# Substitutions in an antibody Fv against Protein yippee-like 3

Target, Protein yippee-like 3: MVKQTKAKTFQAYLDSCHRRYSCVHCRAHLANHDDLISKSFQGSQGRAYLFNSVVNVGCGPAEERLLLTGLHAVADIYCENCHTTLGWKYEQAFELSQKYKEGKFIIELSHMIKDNGWD

Starting Fv, numbered sequentially along each chain: VH: QVQLVQSGAEVKKPGASVKVSCKASGYTDEEYLINWMRQAPGQGLEWMGWILFIYGITTYADKFQGRVTFTLDTSISTAYMELSRLRSDDTAVYYCARSNTSGRDGPYVLEIWGQGTLVTVSS VL: DVVMTQSPLSLPVTLGQPASISCRSSQSLLLGKDINLLHWYLQKPGQSPQLLIYLASNRASGVPDRFSGSGSGTDFTLKISRVEAEDVGVYYCMQRLRDTITFGQGTKLEIK

In silico complex, binder last:
Amino acid sequence: MVKQTKAKTFQAYLDSCHRRYSCVHCRAHLANHDDLISKSFQGSQGRAYLFNSVVNVGCGPAEERLLLTGLHAVADIYCENCHTTLGWKYEQAFELSQKYKEGKFIIELSHMIKDNGWD
Amino acid sequence: QVQLVQSGAEVKKPGASVKVSCKASGYTDEEYLINWMRQAPGQGLEWMGWILFIYGITTYADKFQGRVTFTLDTSISTAYMELSRLRSDDTAVYYCARSNTSGRDGPYVLEIWGQGTLVTVSS
Amino acid sequence: DVVMTQSPLSLPVTLGQPASISCRSSQSLLLGKDINLLHWYLQKPGQSPQLLIYLASNRASGVPDRFSGSGSGTDFTLKISRVEAEDVGVYYCMQRLRDTITFGQGTKLEIK
């Protein structure tokens, strides 16, 4: 397997991923499509995706928020490369039906692009 | 399109158990609840509980606690409801319905329903 | 448990006329300042229930605009501006204050 080498502009790269999502603003890699849990979430700027893990993402402080699905503790997340807002991380969910979200990341579609391996 | 297809009608004697299946067809990569409801003849809808698909976490309505069990076979995308120690007043149509946990269309909205399974309990 | 009470339980309506169904909960269904965890379903004769209105006032996909929901807290109303023959069936309100669900008794809408 031959891998093209690029000069680093951000901390982590997903070059081996079949399909990936990148920051719409700075093109830093954000998530592997294989880590996508759900496409059915909603953020303030439209649809959002839930990911099991992300890269190049920083978290703000966790704050309690009353969401449509009940009380959660969430932290805003941002791109570590360009500092644009991306979405949020679920730190804690208080309803039993919601606990599967804990430790998972929401990125709003308006903040990311598909840039590898897509039809 | 996601569809829920339930097992066929059953006739049972008092004291027996019944196990109704609910098979999801169509692709989904979301986490969701399978809710179970029943509707006795001429009566309204009664919620029995839910199971979180994949993870198997359950909640049962108090009325059914101790008599109902929800299980999954994730390899065939199927949820099961088993009701034990059947009585004549358990005669009803039993429904499964899916709700998402994301809140996009409203929390615990029962968006997709199975066709229903008639269970008749007669002596 | 949260008790849901519908009125009327039987609603005969002339075609083309408005209809109104009330739903009252024993506890407030208000989440935060403006979100109500109250939903409406229609069960047409011989069919499974189908979602009609969610979060008190939002029409589900494919639901005609003659259906509208309103209310907050404990008191909710479903309105049909002009009843059509296809609207016949039993209407249920449903609550989800927490992880549990309660339905109202149902309102049977019939054309008289």

All structures and binding effects here come from computation, not from experiment.

## Heavy-chain I54L and T101D

Suppose we introduce heavy-chain I54L and T101D. What happens to binding?

Result: Predicted binding decreases, and the starting design remains the running best. Heavy-chain Thr101 rests against target Tyr100, hydrogen-bonds to it and makes a backbone hydrogen bond to target Lys101, while heavy-chain Ile54 has no consistent partner. A charged aspartate may suit the aromatic ring poorly, but the variant cannot be placed reliably, and neither substitution is tested alone.

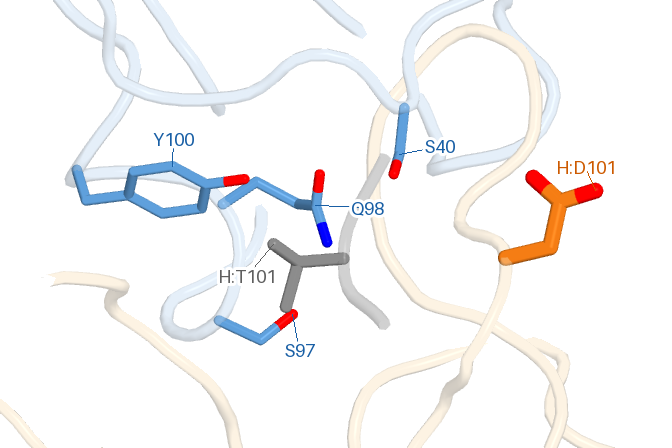
Heavy-chain T101D laid onto the earlier pose near target Ser40, Ser97, Gln98 and Tyr100, with the old side chain gray, the new one orange and target residues blue. The close-ups each come from a single predicted structure, whose polar contacts are dashed; the text counts only contacts that most of the models share.

## Heavy-chain E31I, T101D and P107I

Does combining heavy-chain E31I, T101D and P107I enhance binding?

Result: Yes, it enhances predicted binding, and all three carry forward. Heavy-chain Glu31 lay against target Tyr100; isoleucine keeps that contact and adds target Ile37, plausibly a better match for two largely nonpolar neighbours. Heavy-chain Asp101 loses the threonine's hydrogen bonds, and Ile107 only grazes target Leu68, so an improved design need not be improved at every position.

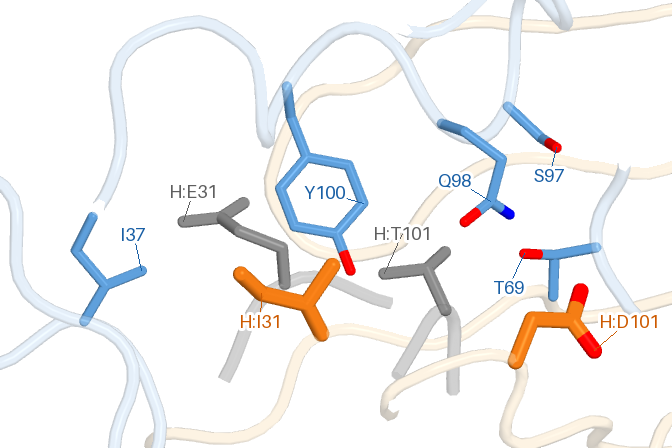
Heavy-chain T101D and E31I with target Ile37, Thr69, Ser97, Gln98 and Tyr100.

## Heavy-chain G103N, R104I and I107P

Is a design with heavy-chain G103N, R104I and I107P going to bind worse?

Result: No, it is predicted to bind better and becomes the running best. Heavy-chain Arg104 had a backbone hydrogen bond to target Gln42 and contact with Trp88, but sat near target Arg65. Isoleucine lies against target Phe41 instead, perhaps relieving charge repulsion. Heavy-chain Pro107 settles against target Leu68, heavy-chain Asn103 makes only light contacts, and heavy-chain Ser102 loses its packing with target Phe41. The credit cannot be divided.

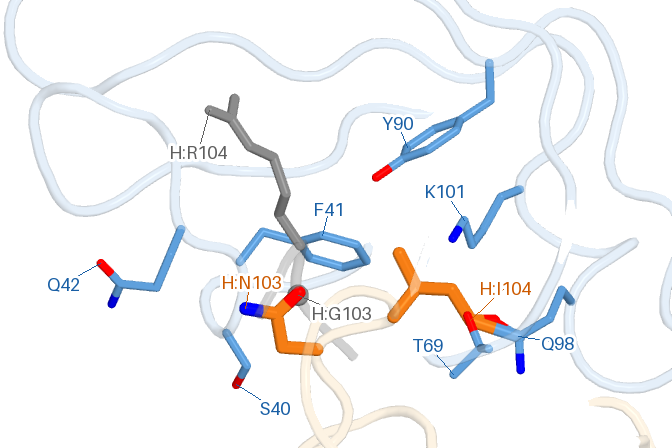
Heavy-chain R104I and G103N near target Ser40, Phe41 and Gln42, with the old binder laid onto the new pose.

## Heavy-chain Y55M and P107F

Would you rate heavy-chain Y55M with P107F as positive, negative or null for affinity?

Result: Negative, by prediction, so neither is kept. Heavy-chain Met55 still meets target Tyr100, though a flexible chain may replace an aromatic ring imperfectly. Heavy-chain Phe107 loses the proline's contact with target Leu68 despite being larger. Either change could account for the decline.

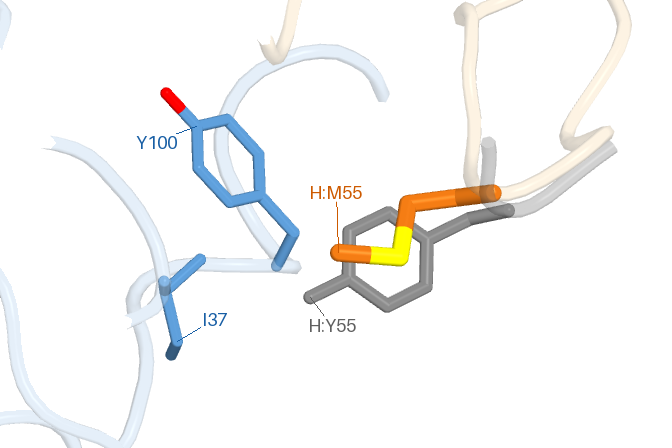
Heavy-chain Y55M with target Ile37 and Tyr100.

## Light-chain R96Y and D99K

Is the binder improved by light-chain R96Y and D99K?

Result: It appears not; predicted binding worsens greatly, and the running best stands. Light-chain Asp99 hydrogen-bonds to the backbone of target Leu96 and Ser97 and to the Ser97 side chain, while light-chain Arg96 just brushes target Leu68 and Thr69. Lysine might seem attractive beside target Glu95, but its side chain cannot accept hydrogen bonds. That is a possible cause, although the variant has no dependable structure.

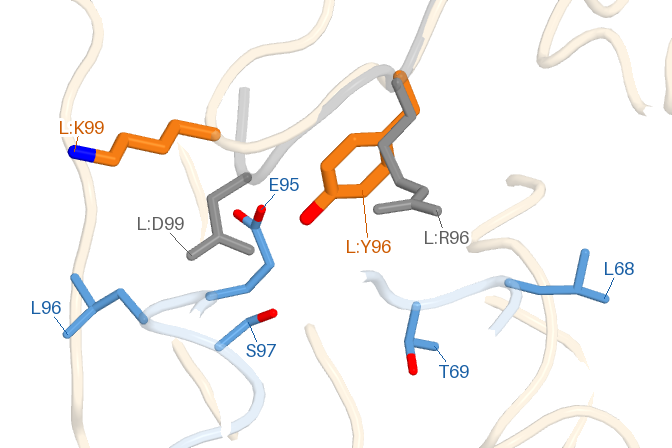
Light-chain D99K and R96Y with target Leu68, Thr69, Glu95, Leu96 and Ser97.

## Heavy-chain Y55W and light-chain R96E

Now take heavy-chain Y55W with light-chain R96E. What happens to binding?

Result: Computed binding falls sharply, and both are dropped. Heavy-chain Tyr55 sits against target Tyr100, where tryptophan may be too bulky. Light-chain R96E reverses a charge near target Leu68 and Thr69. With no clear placement for the variant, both explanations remain conjecture.

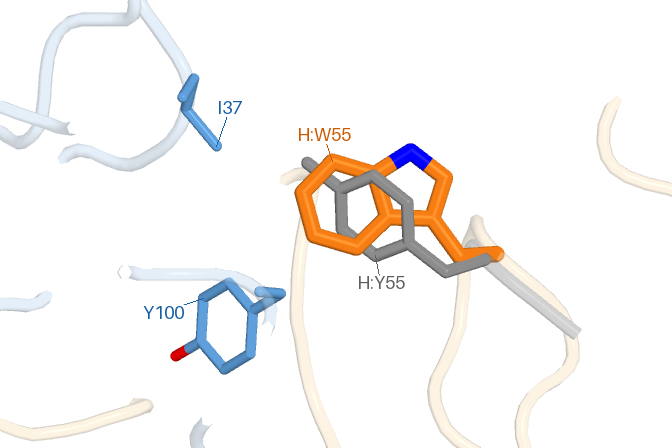
Heavy-chain Y55W with target Ile37 and Tyr100.

## Heavy-chain L52G, Y55F and P107I

Do heavy-chain L52G, Y55F and P107I strengthen binding?

Result: No, they greatly reduce predicted binding, and none is kept. Heavy-chain Leu52 and Tyr55 both press on target Tyr100, and heavy-chain Pro107 on target Leu68. Glycine removes a side chain and phenylalanine a hydroxyl, which may loosen the fit around that tyrosine. Heavy-chain Ile107 appeared in an earlier running best, making it a weaker suspect, but the new contacts are uncertain.

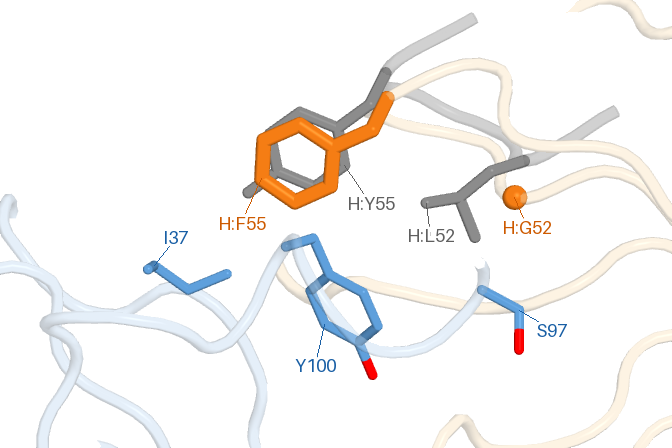
Heavy-chain Y55F and L52G with target Ile37, Ser97 and Tyr100.

## Heavy-chain I31Y and Y55F, light-chain R96K

Will heavy-chain I31Y and Y55F with light-chain R96K make binding worse?

Result: Yes, far worse in the prediction, so the running best holds. Heavy-chain Ile31 fits against target Ile37 and Tyr100, where a tyrosine could be crowded. The other substitutions look conservative, yet heavy-chain Y55F and changes at light-chain Arg96 also feature in earlier large losses. No trustworthy complex emerges to separate these possibilities.

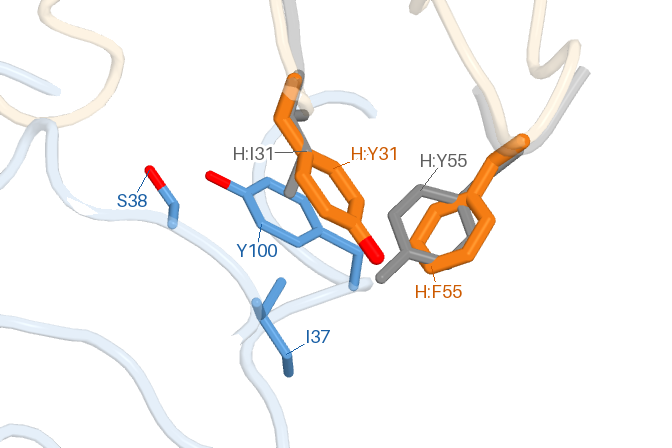
Heavy-chain I31Y and Y55F with target Ile37, Ser38 and Tyr100.

## Heavy-chain D29F, E30D and L33E

Are heavy-chain D29F, E30D and L33E together positive, negative or null for affinity?

Result: Strongly negative, as modelled, and all are discarded. In the running best, heavy-chain Asp29 hydrogen-bonds to target Ser40, heavy-chain Glu30 skims target Ile37 through Lys39, and heavy-chain Leu33 leans on target Ser97. The variant's position is unresolved, but a phenylalanine side chain cannot supply that bond, and glutamate at 33 may bury a charge.

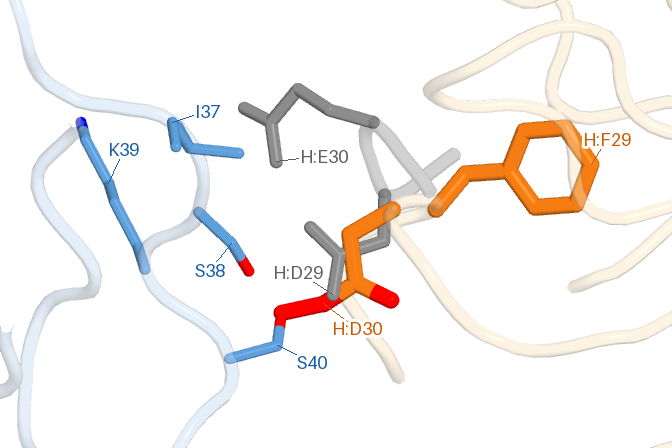
Heavy-chain E30D and D29F with target Ile37, Ser38, Lys39 and Ser40.

## Heavy-chain D29S, I57V and P107G

Do heavy-chain D29S, I57V and P107G improve the binder?

Result: It appears not; predicted binding hardly changes, and the running best stays. Heavy-chain Val57 preserves the contact with target Leu96. Heavy-chain Ser29 loses the bond to target Ser40, heavy-chain Gly107 scarcely reaches target Leu68, and light-chain Arg98 loses its salt bridge to target Glu95. The contacts do not explain why these losses cost so little.

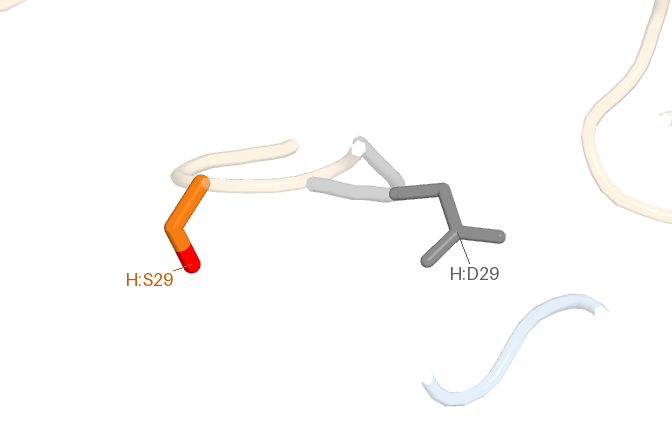
Heavy-chain D29S, with the old binder laid onto the new pose and no target residue close enough to draw.

## Heavy-chain I31W and I104F

Say heavy-chain I31W and I104F go in. How does binding respond?

Result: It is expected to decrease steeply, so both isoleucines stay. Heavy-chain Ile31 contacts target Ile37 and Tyr100, and heavy-chain Ile104 contacts target Phe41. The replacements are still hydrophobic, which suggests a problem of size or shape, though no reliable model of the complex confirms it.

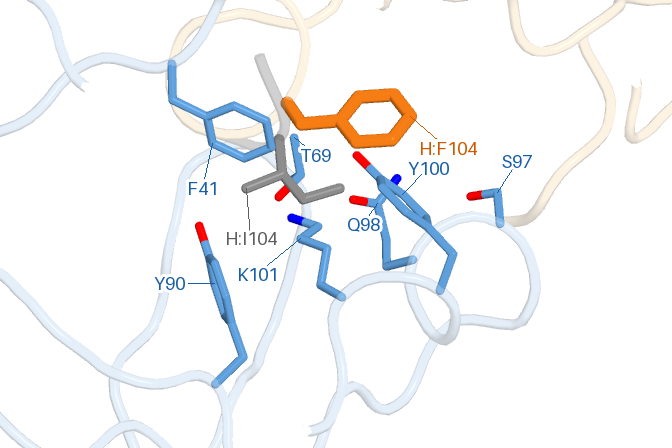
Heavy-chain I104F with surrounding target residues including Phe41, Thr69, Tyr90 and Lys101.

## Heavy-chain P107D and light-chain D99A

Does pairing heavy-chain P107D with light-chain D99A enhance binding?

Result: No, computed binding is much reduced, and the pair is set aside. An alanine side chain cannot reproduce the hydrogen bonds from light-chain Asp99 to target Leu96 and Ser97. Heavy-chain P107D also puts a charge where proline met the nonpolar target Leu68. Either could matter, and the variant's binding geometry is uncertain.

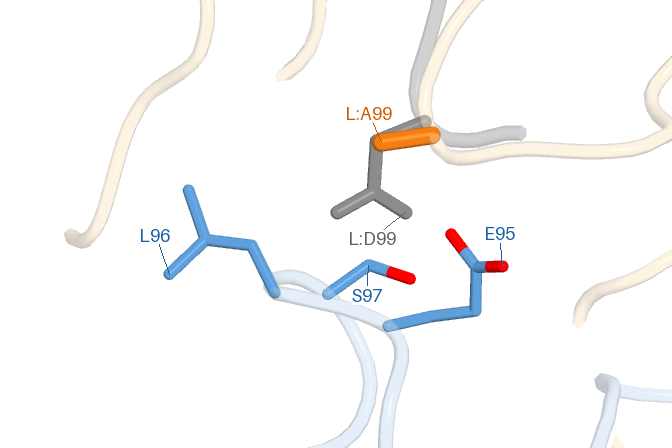
Light-chain D99A with target Glu95, Leu96 and Ser97.

## Heavy-chain D101T and I104S

Is the design with heavy-chain D101T and I104S going to bind worse?

Result: No, better by prediction, and it becomes the running best. Heavy-chain Asp101 had no stable contact; the restored threonine packs against and hydrogen-bonds to target Tyr100, with backbone hydrogen bonds to target Gln98 and Lys101. Heavy-chain Ser104 trades contact with target Phe41 for a bond to the target Ser40 backbone. Heavy-chain Ser102 also bonds to that backbone and nestles against target Ser40 and Phe41. Small polar side chains seem to let this loop seat closely, though neither substitution is isolated.

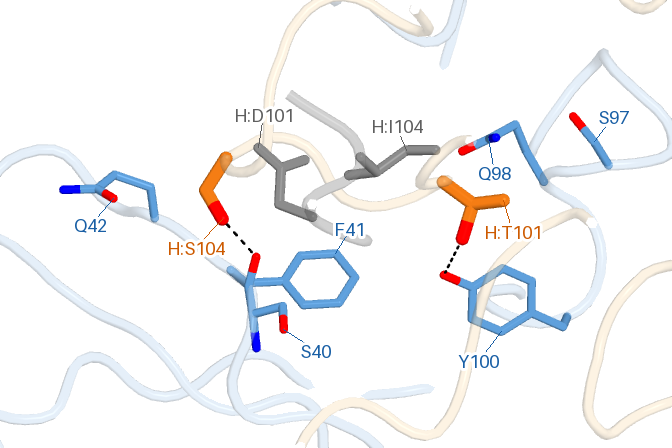
Heavy-chain I104S and D101T near target Ser40, Phe41, Gln98 and Tyr100, with the old binder laid onto the new pose.

## Heavy-chain N103D and light-chain D99T

How would you rate heavy-chain N103D with light-chain D99T: positive, negative or null?

Result: Strongly negative for predicted affinity, so neither carries forward. Heavy-chain Asn103 contacts target Gln42 and bonds to its backbone. Aspartate keeps a backbone bond there and adds a salt bridge to target Lys101, hydrogen bonds to Thr69 and Tyr90, and packing with Phe41, Leu67 and Thr69. However, light-chain Thr99 loses the bonds to target Leu96 and Ser97, and heavy-chain Ser104 loses its bond to target Ser40. These losses apparently outweigh the gains.

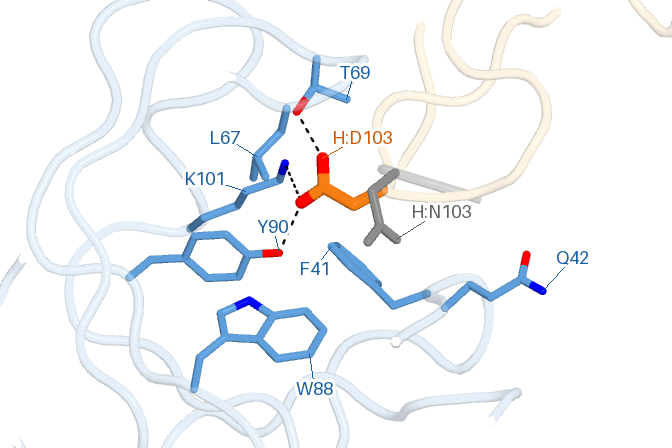
Heavy-chain N103D with target residues including Phe41, Gln42, Thr69, Tyr90 and Lys101.

## Heavy-chain D29V, L52D and S102K

Is this binder improved by heavy-chain D29V, L52D and S102K?

Result: It appears not; modelled binding is far worse, and the running best is unchanged. Heavy-chain Asp29 has no regular partner by now, but heavy-chain Leu52 touches target Tyr100, and heavy-chain Ser102 fits against target Ser40 and Phe41. Charges at these two packed sites may be disruptive, although the variant cannot be positioned with confidence.

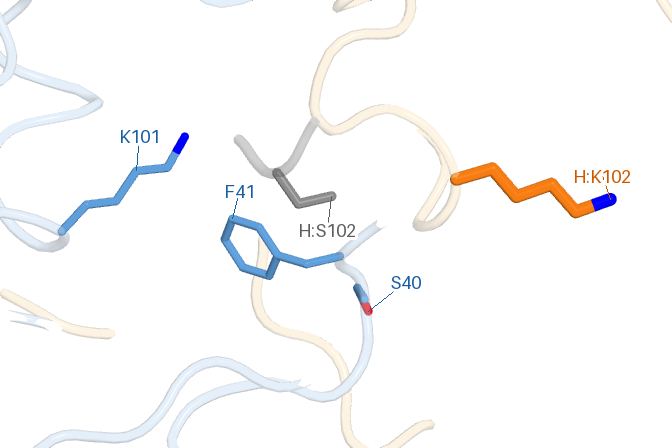
Heavy-chain S102K laid onto the earlier pose near target Ser40, Phe41 and Lys101.

## Heavy-chain L33V and T101V

Consider heavy-chain L33V and T101V. What happens to binding?

Result: Predicted binding decreases, and neither is kept. The shorter heavy-chain Val33 only just reaches target Ser97, against which leucine packed. Heavy-chain Val101 still makes backbone hydrogen bonds and rests on target Tyr100, but lacks threonine's hydroxyl. Lost reach, the lost side-chain bond or both may be responsible.

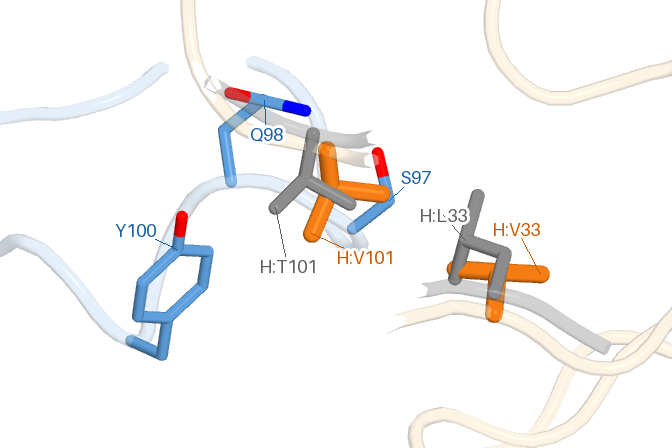
Heavy-chain T101V and L33V with target Ser97, Gln98 and Tyr100.

## The overall best design

The best design carries heavy-chain E31I, G103N and R104S relative to the start: VH: QVQLVQSGAEVKKPGASVKVSCKASGYTDEIYLINWMRQAPGQGLEWMGWILFIYGITTYADKFQGRVTFTLDTSISTAYMELSRLRSDDTAVYYCARSNTSNSDGPYVLEIWGQGTLVTVSS VL: DVVMTQSPLSLPVTLGQPASISCRSSQSLLLGKDINLLHWYLQKPGQSPQLLIYLASNRASGVPDRFSGSGSGTDFTLKISRVEAEDVGVYYCMQRLRDTITFGQGTKLEIK

It is predicted to bind far better than the starting design, with moderate confidence in the modelled interface.

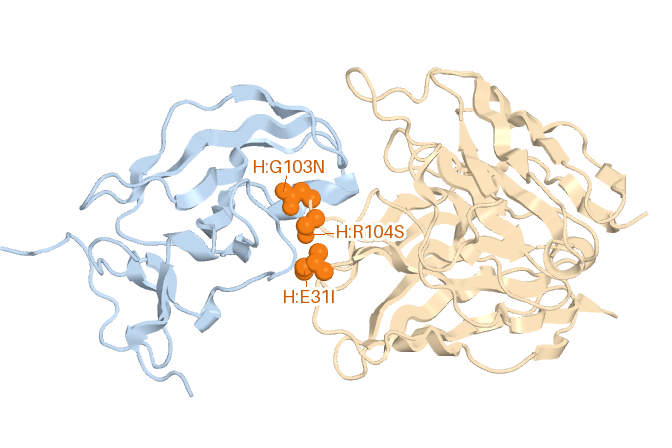
The whole final complex, with the target pale blue, the binder pale orange and side chains that differ from the start as orange spheres.

## What this target wants from a binder

The predictions favor close packing around target Tyr100, supplied by heavy-chain Ile31, Leu52, Tyr55 and Thr101, with the threonine adding hydrogen bonds. Along target Ser40 to Gln42, they favor small, neutral, polar residues: heavy-chain Ser102, Asn103 and Ser104.

At target Leu96 and Ser97, they favor light-chain Asp99 as a hydrogen-bond acceptor despite nearby target Glu95; every design replacing it fares far worse. Heavy-chain Leu33, Trp50 and Ile57 provide hydrophobic packing there, and heavy-chain Tyr108 bonds to target Ser97 and Gln98. Light-chain Leu31 and Ile35 cover target Leu68, while light-chain Arg98 pairs with target Glu95.

The predictions disfavor designs with large aromatics at heavy-chain 31, charges at heavy-chain 33, 52 or 102, or replacements for heavy-chain Tyr55 or light-chain Arg96. Because the substitutions always come in groups, each of these single-position preferences is an inference.